# Fitting a minibinder to a putative phosphoenolpyruvate synthase regulatory protein

A histidine stands on a target helix beside a patch of isoleucines, offering a partner both a ring to lie against and nitrogens for hydrogen bonding. It belongs to a putative phosphoenolpyruvate synthase regulatory protein from Betaproteobacteria, which we pair with a 90-residue minibinder. Every structure and binding effect we discuss is computed, and none is measured.

The target sequence: MSTIARSPRRAAFFLSDRTGITVEMLGHSLLSQFENVPFDETTLPYLDTEEKAAAVVRKINERASADGLRPLVFSTFVNPQIRFVLDSANALHLDCFSIFIASMEAELGIRSSHAIGLSHRVGQPLDHGRRIEAIQFTLEHDDGLSQRNWQQADITLTGISRTGKTPTCLYLALQYGIYAANYPLIPEDFNRVELPAQFKKLRGKLFGFTIDPMRLHRIRSERKPDSEYASLKNCQYEVRQAETLMRREGIPYLDVTSKSIEELATAVLHQAKLERKIY

The starting binder: GLYDFLKDYFKENNLPEDELELVYDFFKFIFGDDGDDDDDDDSDSFKKWLLDLFNDEDFDPEDWNDLKDWLRKAIKIYYAYMAYLRKQNQ

Here is the predicted structure of the unmutated complex.
């Protein structure tokens, strides 16, 4: 006698780009823990093209609609293009690699090569760790005094105060995962015959900021009116000395006068030929 | 989930409750979006706040110390949350 009137069985699909033996064995083991739930199990092996995956998605969606309950889908795909197609299905998708990999990464305290590849393509949660590490680096290298791990910098911004170096470094780290260091030029640097040794080690990764002296005068006057520090004459002197230093040392530099922090960060990325570290 | 963790963390550590929403916005920025402005949720609240702060002409260099200290605190909370998630997976 056909069981046309059988109770609603929960659909379960075992999907693989190969034989399906592994996903079937794992899936069977997991489903067996739910003894009171009848499952209708289907193994679909050899899903090695997007066309085959799309056909399976339609089959899953038709079953979800007919049952009024989304199926369970277990999978062991390596090819991310096929996985993306299958992710569109109306199902509870249990990607066996992703489930186990996340727990292993948490316990081992290290990232897997599989998770890193995924984050490059879809901006996955693993990008957050790189952003945090970049922020930590930038916070540790904001004053030109710390030498620890400075060789890890992707770029070091230099220039006189009030040119936007700190917020640009932080934005580069926060938005783009760039390890940015800040080396502020101070008047004492203008009298040096050559730059300090740690600064020379970074020569190929240096990028300078300069500013219109009138703008600098205005900015400094807001904080310290009537001071020599804020005087137009001193602002002109500091800008000239900083630009002379940067030209002498072969440091490319950018005028920041009319640019927002977003514009500065973009210009730094482009002109310094930095690779974006996250999406 | 994340918001409830933050409420408990702020209470347990006697942190200013009025900073909780900004920390939550920071976590949404770090976890939920890569920083693209696609208009699909509130994950951009922290980015907008940050850019408004960075482009404020009146912002004193001494005020960057406060932002940097805030970021250090937020990172500490981040690692506490990652430890919390690890504990839940066991």
């Amino acid at each position: 006698m056909s069981t046309i009137a059988r109770s609603p069985r929960r659909a379960a699909f075992f999907l693989s780009d190969r034989t399906g033996i592994t996903v079937e064995m794992l899936g069977h083991s997991l489903l067996s823990q739910f003894e009171n739930v009848p499952f209708d199990e289907t193994t679909l092996p050899y899903l090695d093209t997007e066309e085959k995956a799309a056909a399976v998605v339609r089959k899953i969606n038709e079953r979800a609609s007919a049952d009024g309950l989304r199926p369970l889908v277990f999978s062991t795909f390596v090819n991310p293009q096929i996985r993306f197609v299958l992710d569109s299905a109306n199902a509870l998708h249990l990607d066996c690699f992703s489930i186990f990999i996340a727990s292993m990464e948490a316990e081992l305290g290290i990232r897997s090569s599989h998770a890193i590849g995924l984050s490059h393509r879809v901006g996955q949660p693993l990008d957050h760790g790189r952003r945090i590490e970049a922020i930590q680096f930038t916070l540790e290298h904001d004053d030109g005094l710390s030498q620890r791990n400075w060789q890890q910098a992707d770029i070091t911004l230099t220039g006189i105060s009030r040119t936007g170096k700190t917020p640009t470094c932080l934005y580069l780290a926060l938005q783009y995962g760039i390890y940015a260091a800040n080396y502020p030029l101070i008047p004492e640097d203008f009298n040096r015959v050559e730059l300090p040794a740690q600064f020379k080690k970074l020569r190929g990764k240096l990028f300078g900021f300069t500013i219109d002296p009138m703008r600098l005068h205005r900015i400094r006057s807001e904080r310290k009116p009537d001071s020599e520090y804020a005087s137009l004459k001193n602002c002109q002197y500091e800008v000239r000395q900083a630009e002379t230093l940067m030209r002498r040392e072969g440091i490319p530099y950018l005028d920041v006068t009319s640019k927002s922090i977003e514009e500065l960060a973009t210009a730094v990325l482009h002109q310094a030929k930095l690779e974006r570290k996250i999406y | 989930g994340l918001y409830d963790f933050l409420k408990d963390y702020f209470k347990e550590n006697n942190l200013p409750e009025d900073e909780l929403e900004l920390v939550y916005d920071f976590f949404k920025f770090i976890f939920g979006d890569d920083g693209d402005d696609d208009d699909d949720d509130d994950s951009d609240s922290f980015k907008k706040w940050l850019l408004d702060l960075f482009n404020d002409e009146d912002f004193d260099p001494e005020d960057w110390n406060d932002l940097k200290d805030w970021l250090r605190k937020a990172i500490k909370i981040y690692y506490a949350y990652m430890a919390y998630l690890r504990k839940q997976n066991q």

That histidine is His128. Binder helices 2 and 4 gather around it and the target's Ile132 and Ile135. Binder helix 3 covers target Pro167, Tyr171 and Ile261, and the acidic loop after it faces target Arg162 and Arg223. Each round makes replacements in the best design so far, which we call the reference.

## Round 1

We begin with D34V, N55R, L67Y and Y78W, which come out far behind in the prediction. Binder Asn55 hydrogen-bonds to the backbone of target Ile261, whereas arginine finds no lasting partner. Binder Tyr78 hydrogen-bonds to target His128; tryptophan, lacking the hydroxyl, lies against Ile21, Gly129 and Ile132 in a shifted pose. Either lost bond may contribute.

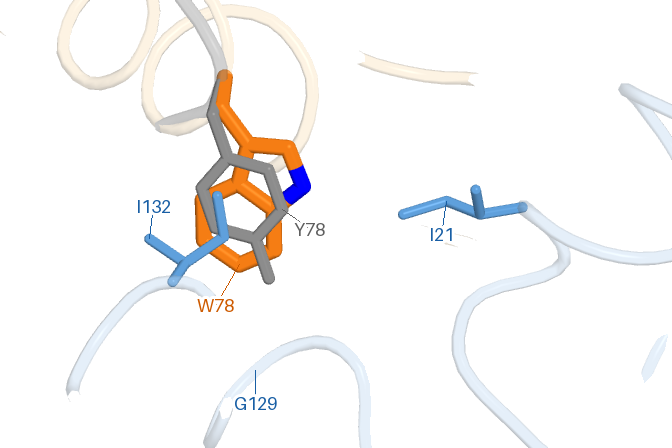
Y78W near target Ile21, Gly129 and Ile132, with the old side chain gray, the new one orange and target residues blue. Each close-up shows one of several predicted models, with close polar atoms joined by dashes; only those that persist from model to model count as bonds in the text.

## Round 2

With I75N and M82L, predicted binding is sharply reduced. Binder Ile75 spans target Ile132, Ile135 and Gln136, but asparagine reaches only Ile132, and its polar amide probably suits this greasy patch poorly. Target His128 also loses contact with binder positions 78 and 82.

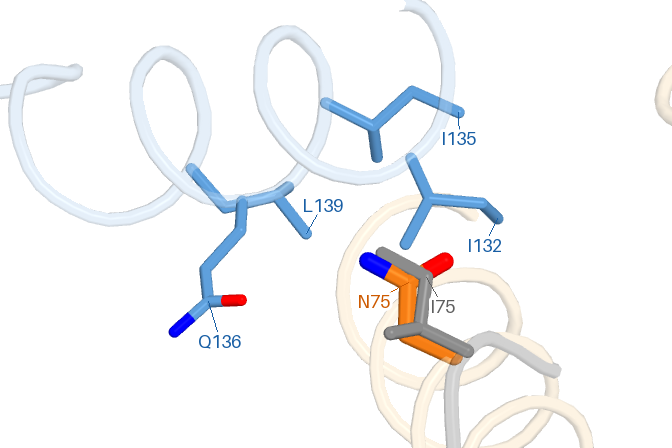
I75N beside target Ile132, Ile135, Gln136 and Leu139.

## Round 3

The pair F54L and K87R is favored by the calculation. Binder Leu54 keeps phenylalanine's contacts with target Pro167, Tyr171 and Ile261, giving up Leu170, while position 87 stays clear of the target. The smaller side chain may settle more easily here, though neither replacement is tested alone. Both enter the reference.

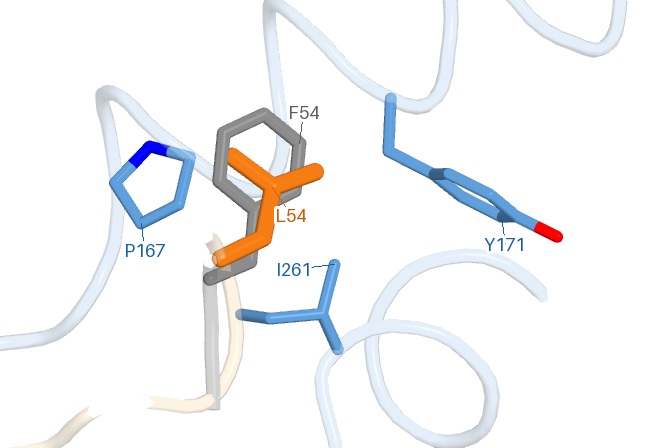
F54L among target Pro167, Tyr171 and Ile261.

## Round 4

Next come L50V and L71R, and the calculation strongly disfavors them. In the reference, both binder leucines touch target Leu174, and Leu71 also meets target Leu139. The variant cannot be placed reliably, so we can only infer that shortening one side chain and charging the other spoils a hydrophobic cluster.

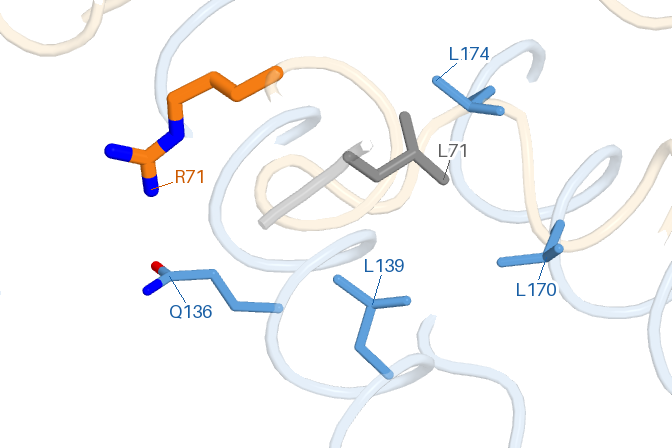
L71R, overlaid on the reference pose, near target Leu139, Leu170 and Leu174.

## Round 5

F29Q, I30P, Y78Q and Y79T together greatly reduce predicted binding. The original binder residues cover target His128, Arg131, Ile132, Gln136 and Leu174, and the variant yields no trustworthy arrangement to compare. Removing three aromatic rings could be costly, as could putting proline into helix 2.

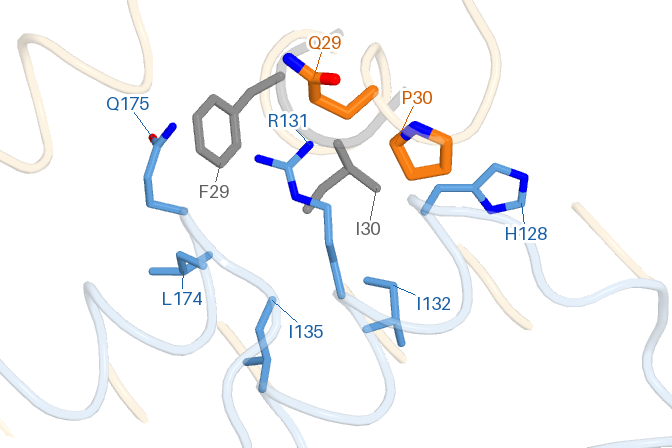
F29Q and I30P, overlaid on the reference pose, near target His128, Arg131, Ile132 and Leu174.

## Round 6

After D33S, D60E, R86I and Q90H, predicted binding is essentially unchanged. Binder Glu60 keeps the salt bridge to target Arg223 and adds one to Arg162, while binder Ile86 finds target Leu30. Positions 33 and 90 remain unengaged, and binder Pro61 leaves Arg162. Extra contacts need not mean a better design, and the reference stands.

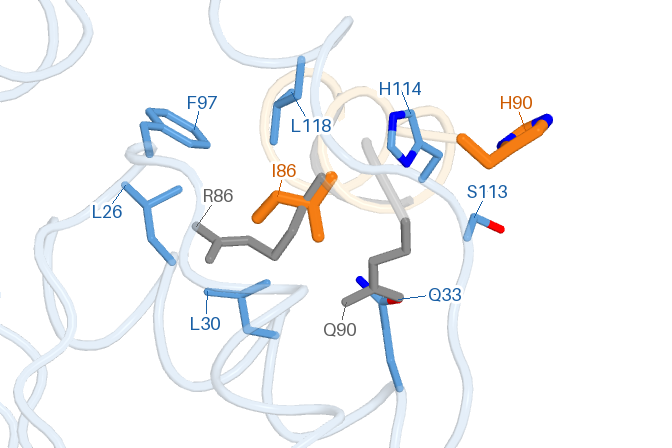
R86I and Q90H with target Leu26, Leu30, Gln33 and His114.

## Round 7

The variant carrying L51R, E57D, L71I and A83Y comes out behind in the prediction. Binder Arg51 gains a salt bridge to target Glu262 but gives up leucine's packing against Tyr171. The shorter binder Asp57 loses the bridge to target Arg215, and binder Ile71 loses target Leu174. New contacts from binder Tyr83 to target Glu50 and Glu51 apparently do not compensate.

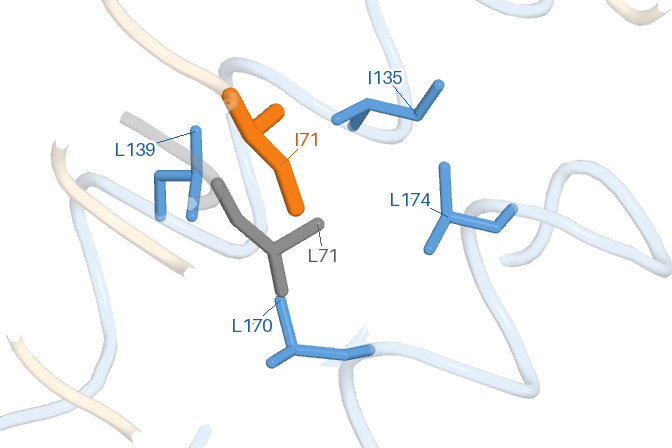
L71I among target Ile135, Leu139, Leu170 and Leu174.

## Round 8

D33G and A83S finish about level with the reference in the calculation. Neither original residue holds the target steadily. Binder Gly33 now merely grazes target Asp127 and Arg131, and binder Ser83 brushes target Glu50, probably too lightly to matter. Neither is kept.

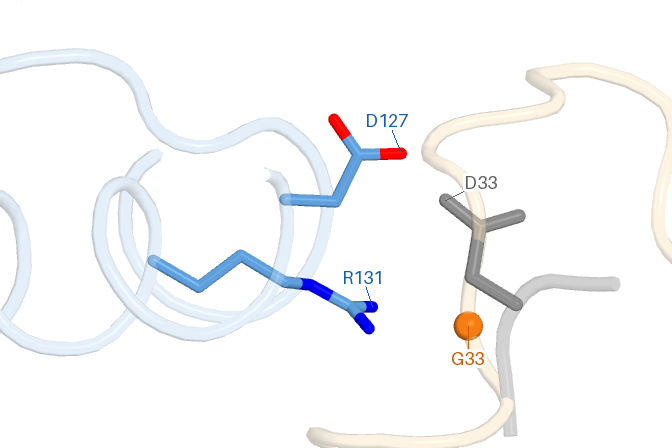
D33G near target Asp127 and Arg131.

## Round 9

Combining D33N with R86Y leaves predicted binding much the same. Both binder positions start without a stable partner; Asn33 now skims target Tyr279, and Tyr86 rests against target Leu30 and Phe100. As in round 6, reaching this outlying patch brings no evident benefit, so the reference stays.

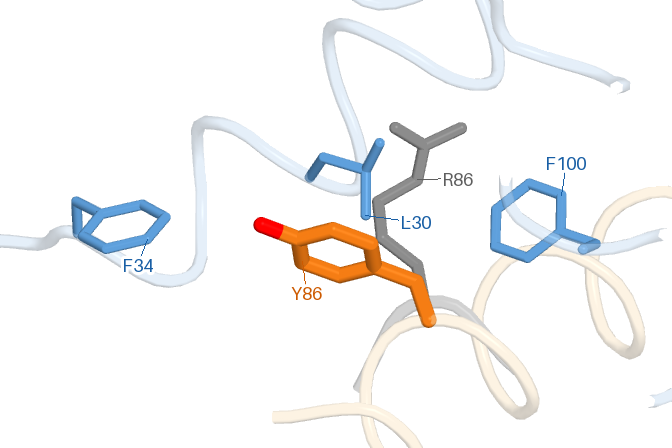
R86Y beside target Leu30, Phe34 and Phe100.

## Round 10

The calculation on F29W, N55H, D60E and E62Q disfavors the set. Binder Trp29 adds contact with target Gln175, binder Glu60 still pairs with target Arg223, and position 62 stays unengaged. Binder His55 preserves the bond to the target's Ile261 backbone but loses asparagine's bond to Glu262. That is a plausible cost, although the bulkier Trp29 and a shifted pose may also matter.

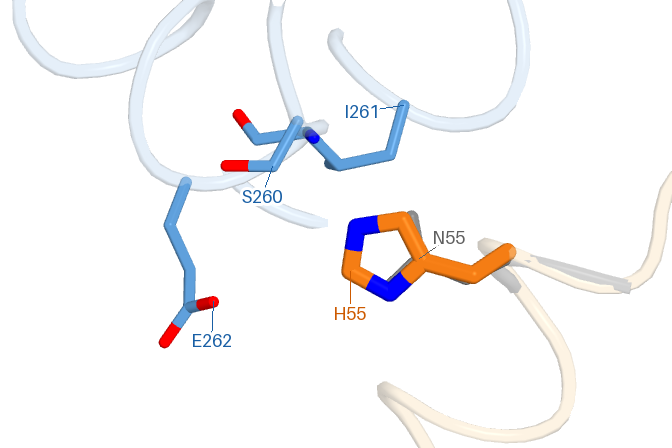
N55H against target Ser260, Ile261 and Glu262.

## Round 11

P61L and K68L put the design far behind in the prediction. Binder Leu68 still touches target Leu139, but cannot replace lysine's salt bridge to Asp142. Binder Leu61 hardly reaches target Arg162, and binder Leu50, Leu54 and Leu71 each lose a contact as the pose moves. The missing charge is a likely cause, and proline may also help shape the start of helix 4.

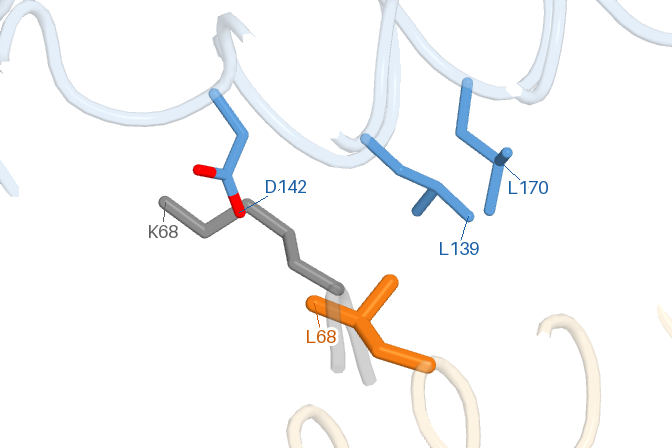
K68L near target Leu139, Asp142 and Leu170.

## Round 12

With L51I, L54A, E57F and A83I, predicted binding is reduced. Binder Ile51 keeps leucine's partners, and position 83 still has none. Binder Ala54 no longer reaches target Tyr171, while binder Phe57 trades the salt bridge with target Arg215 for packing against Ile219. Alanine may be too small where leucine suffices, or the lost charge pair may be responsible.

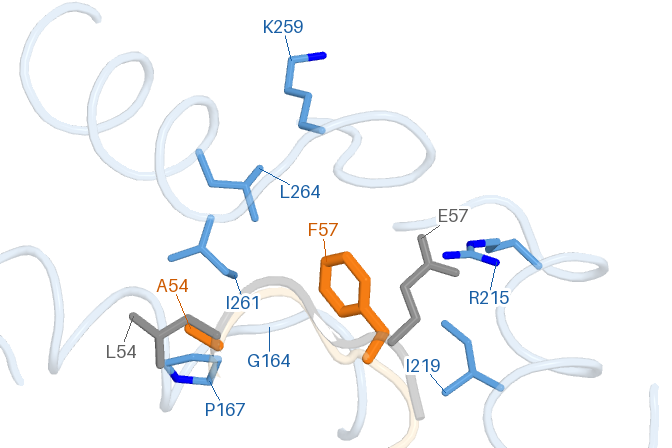
E57F and L54A with target Pro167, Arg215, Ile219 and Ile261.

## Round 13

E57D, E62D, Y78T and A83V are heavily disfavored by the calculation. This time binder Asp57 retains the bridge to target Arg215, and positions 62 and 83 remain off the interface. Suspicion therefore falls on binder Thr78, which loses target His128 and scarcely meets Ile132. Threonine has a hydroxyl, but lacks tyrosine's ring and reach. Binder Phe26 and Ile30 lose packing on the same patch.

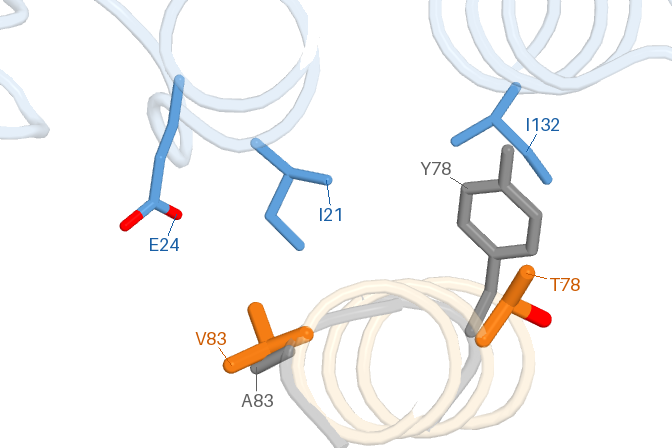
Y78T and A83V with target Ile21, Glu24 and Ile132.

## Round 14

Now take D33G, D34G, D36E and R72K: predicted binding is improved, and all four are kept. Where the aspartates had no lasting contact, the backbones of binder Gly33 and Gly34 hydrogen-bond to target Arg131 and Gln175, respectively. Binder Glu36 remains free, and Lys72, like the arginine, only grazes target Leu139.

The pose shifts too. Binder Trp64 gains a hydrogen bond to target Asp142 while leaving Pro167, and target Tyr171 exchanges binder Leu54 for Lys47. Glycine's flexibility may let the loop approach more closely, but D33G brings no gain in round 8, so it is unlikely to explain this alone.

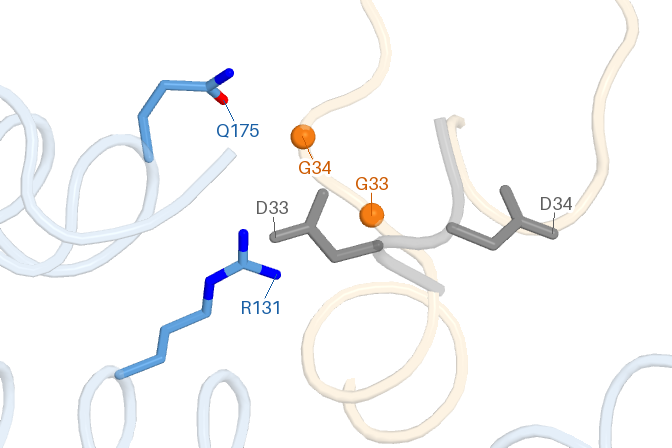
D33G and D34G beside target Arg131 and Gln175.

## What the target wants

The round 14 design is the best overall, coming out ahead of the start with a confidently predicted interface. It carries D33G, D34G, D36E, F54L, R72K and K87R.

Its sequence: GLYDFLKDYFKENNLPEDELELVYDFFKFIFGGGGEDDDDDDSDSFKKWLLDLLNDEDFDPEDWNDLKDWLKKAIKIYYAYMAYLRRQNQ

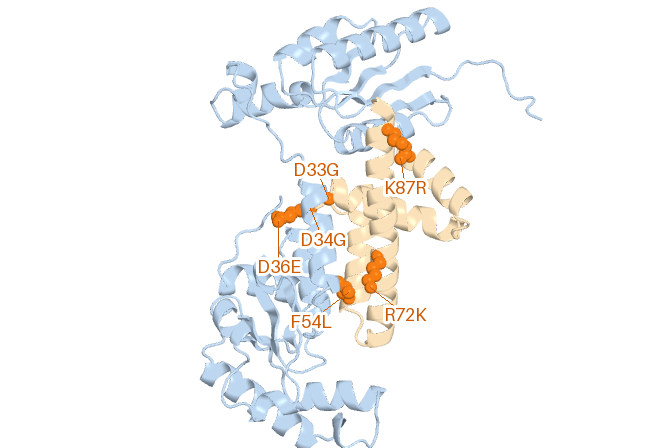
The final complex, with the target pale blue, the binder pale orange and side chains that differ from the start as orange spheres.

Because the replacements come in groups, lessons about single positions are inferences. Around target His128, Ile132 and Ile135, the predictions favor a hydrophobic and aromatic binder face made of Phe26, Ile30, Ile75, Tyr79 and Met82, with Tyr78 hydrogen-bonding to the histidine. Across target Leu139, Pro167, Leu170, Tyr171 and Leu174, they favor keeping binder Phe29 and Trp64, with leucines at 50, 51, 54 and 71.

Around that core, the favored designs match polar partners: binder Asn55 with target Ile261 and Glu262, binder Glu57 with target Arg215, and binder Lys68 with target Asp142. The best also offers backbone hydrogen bonds from loop glycines at 33 and 34.

The predictions argue against putting polar or charged side chains at the hydrophobic positions, introducing proline into helix 2, replacing Tyr78 or Asn55, or removing those salt bridges. Extra packing from binder position 86 earns no predicted advantage.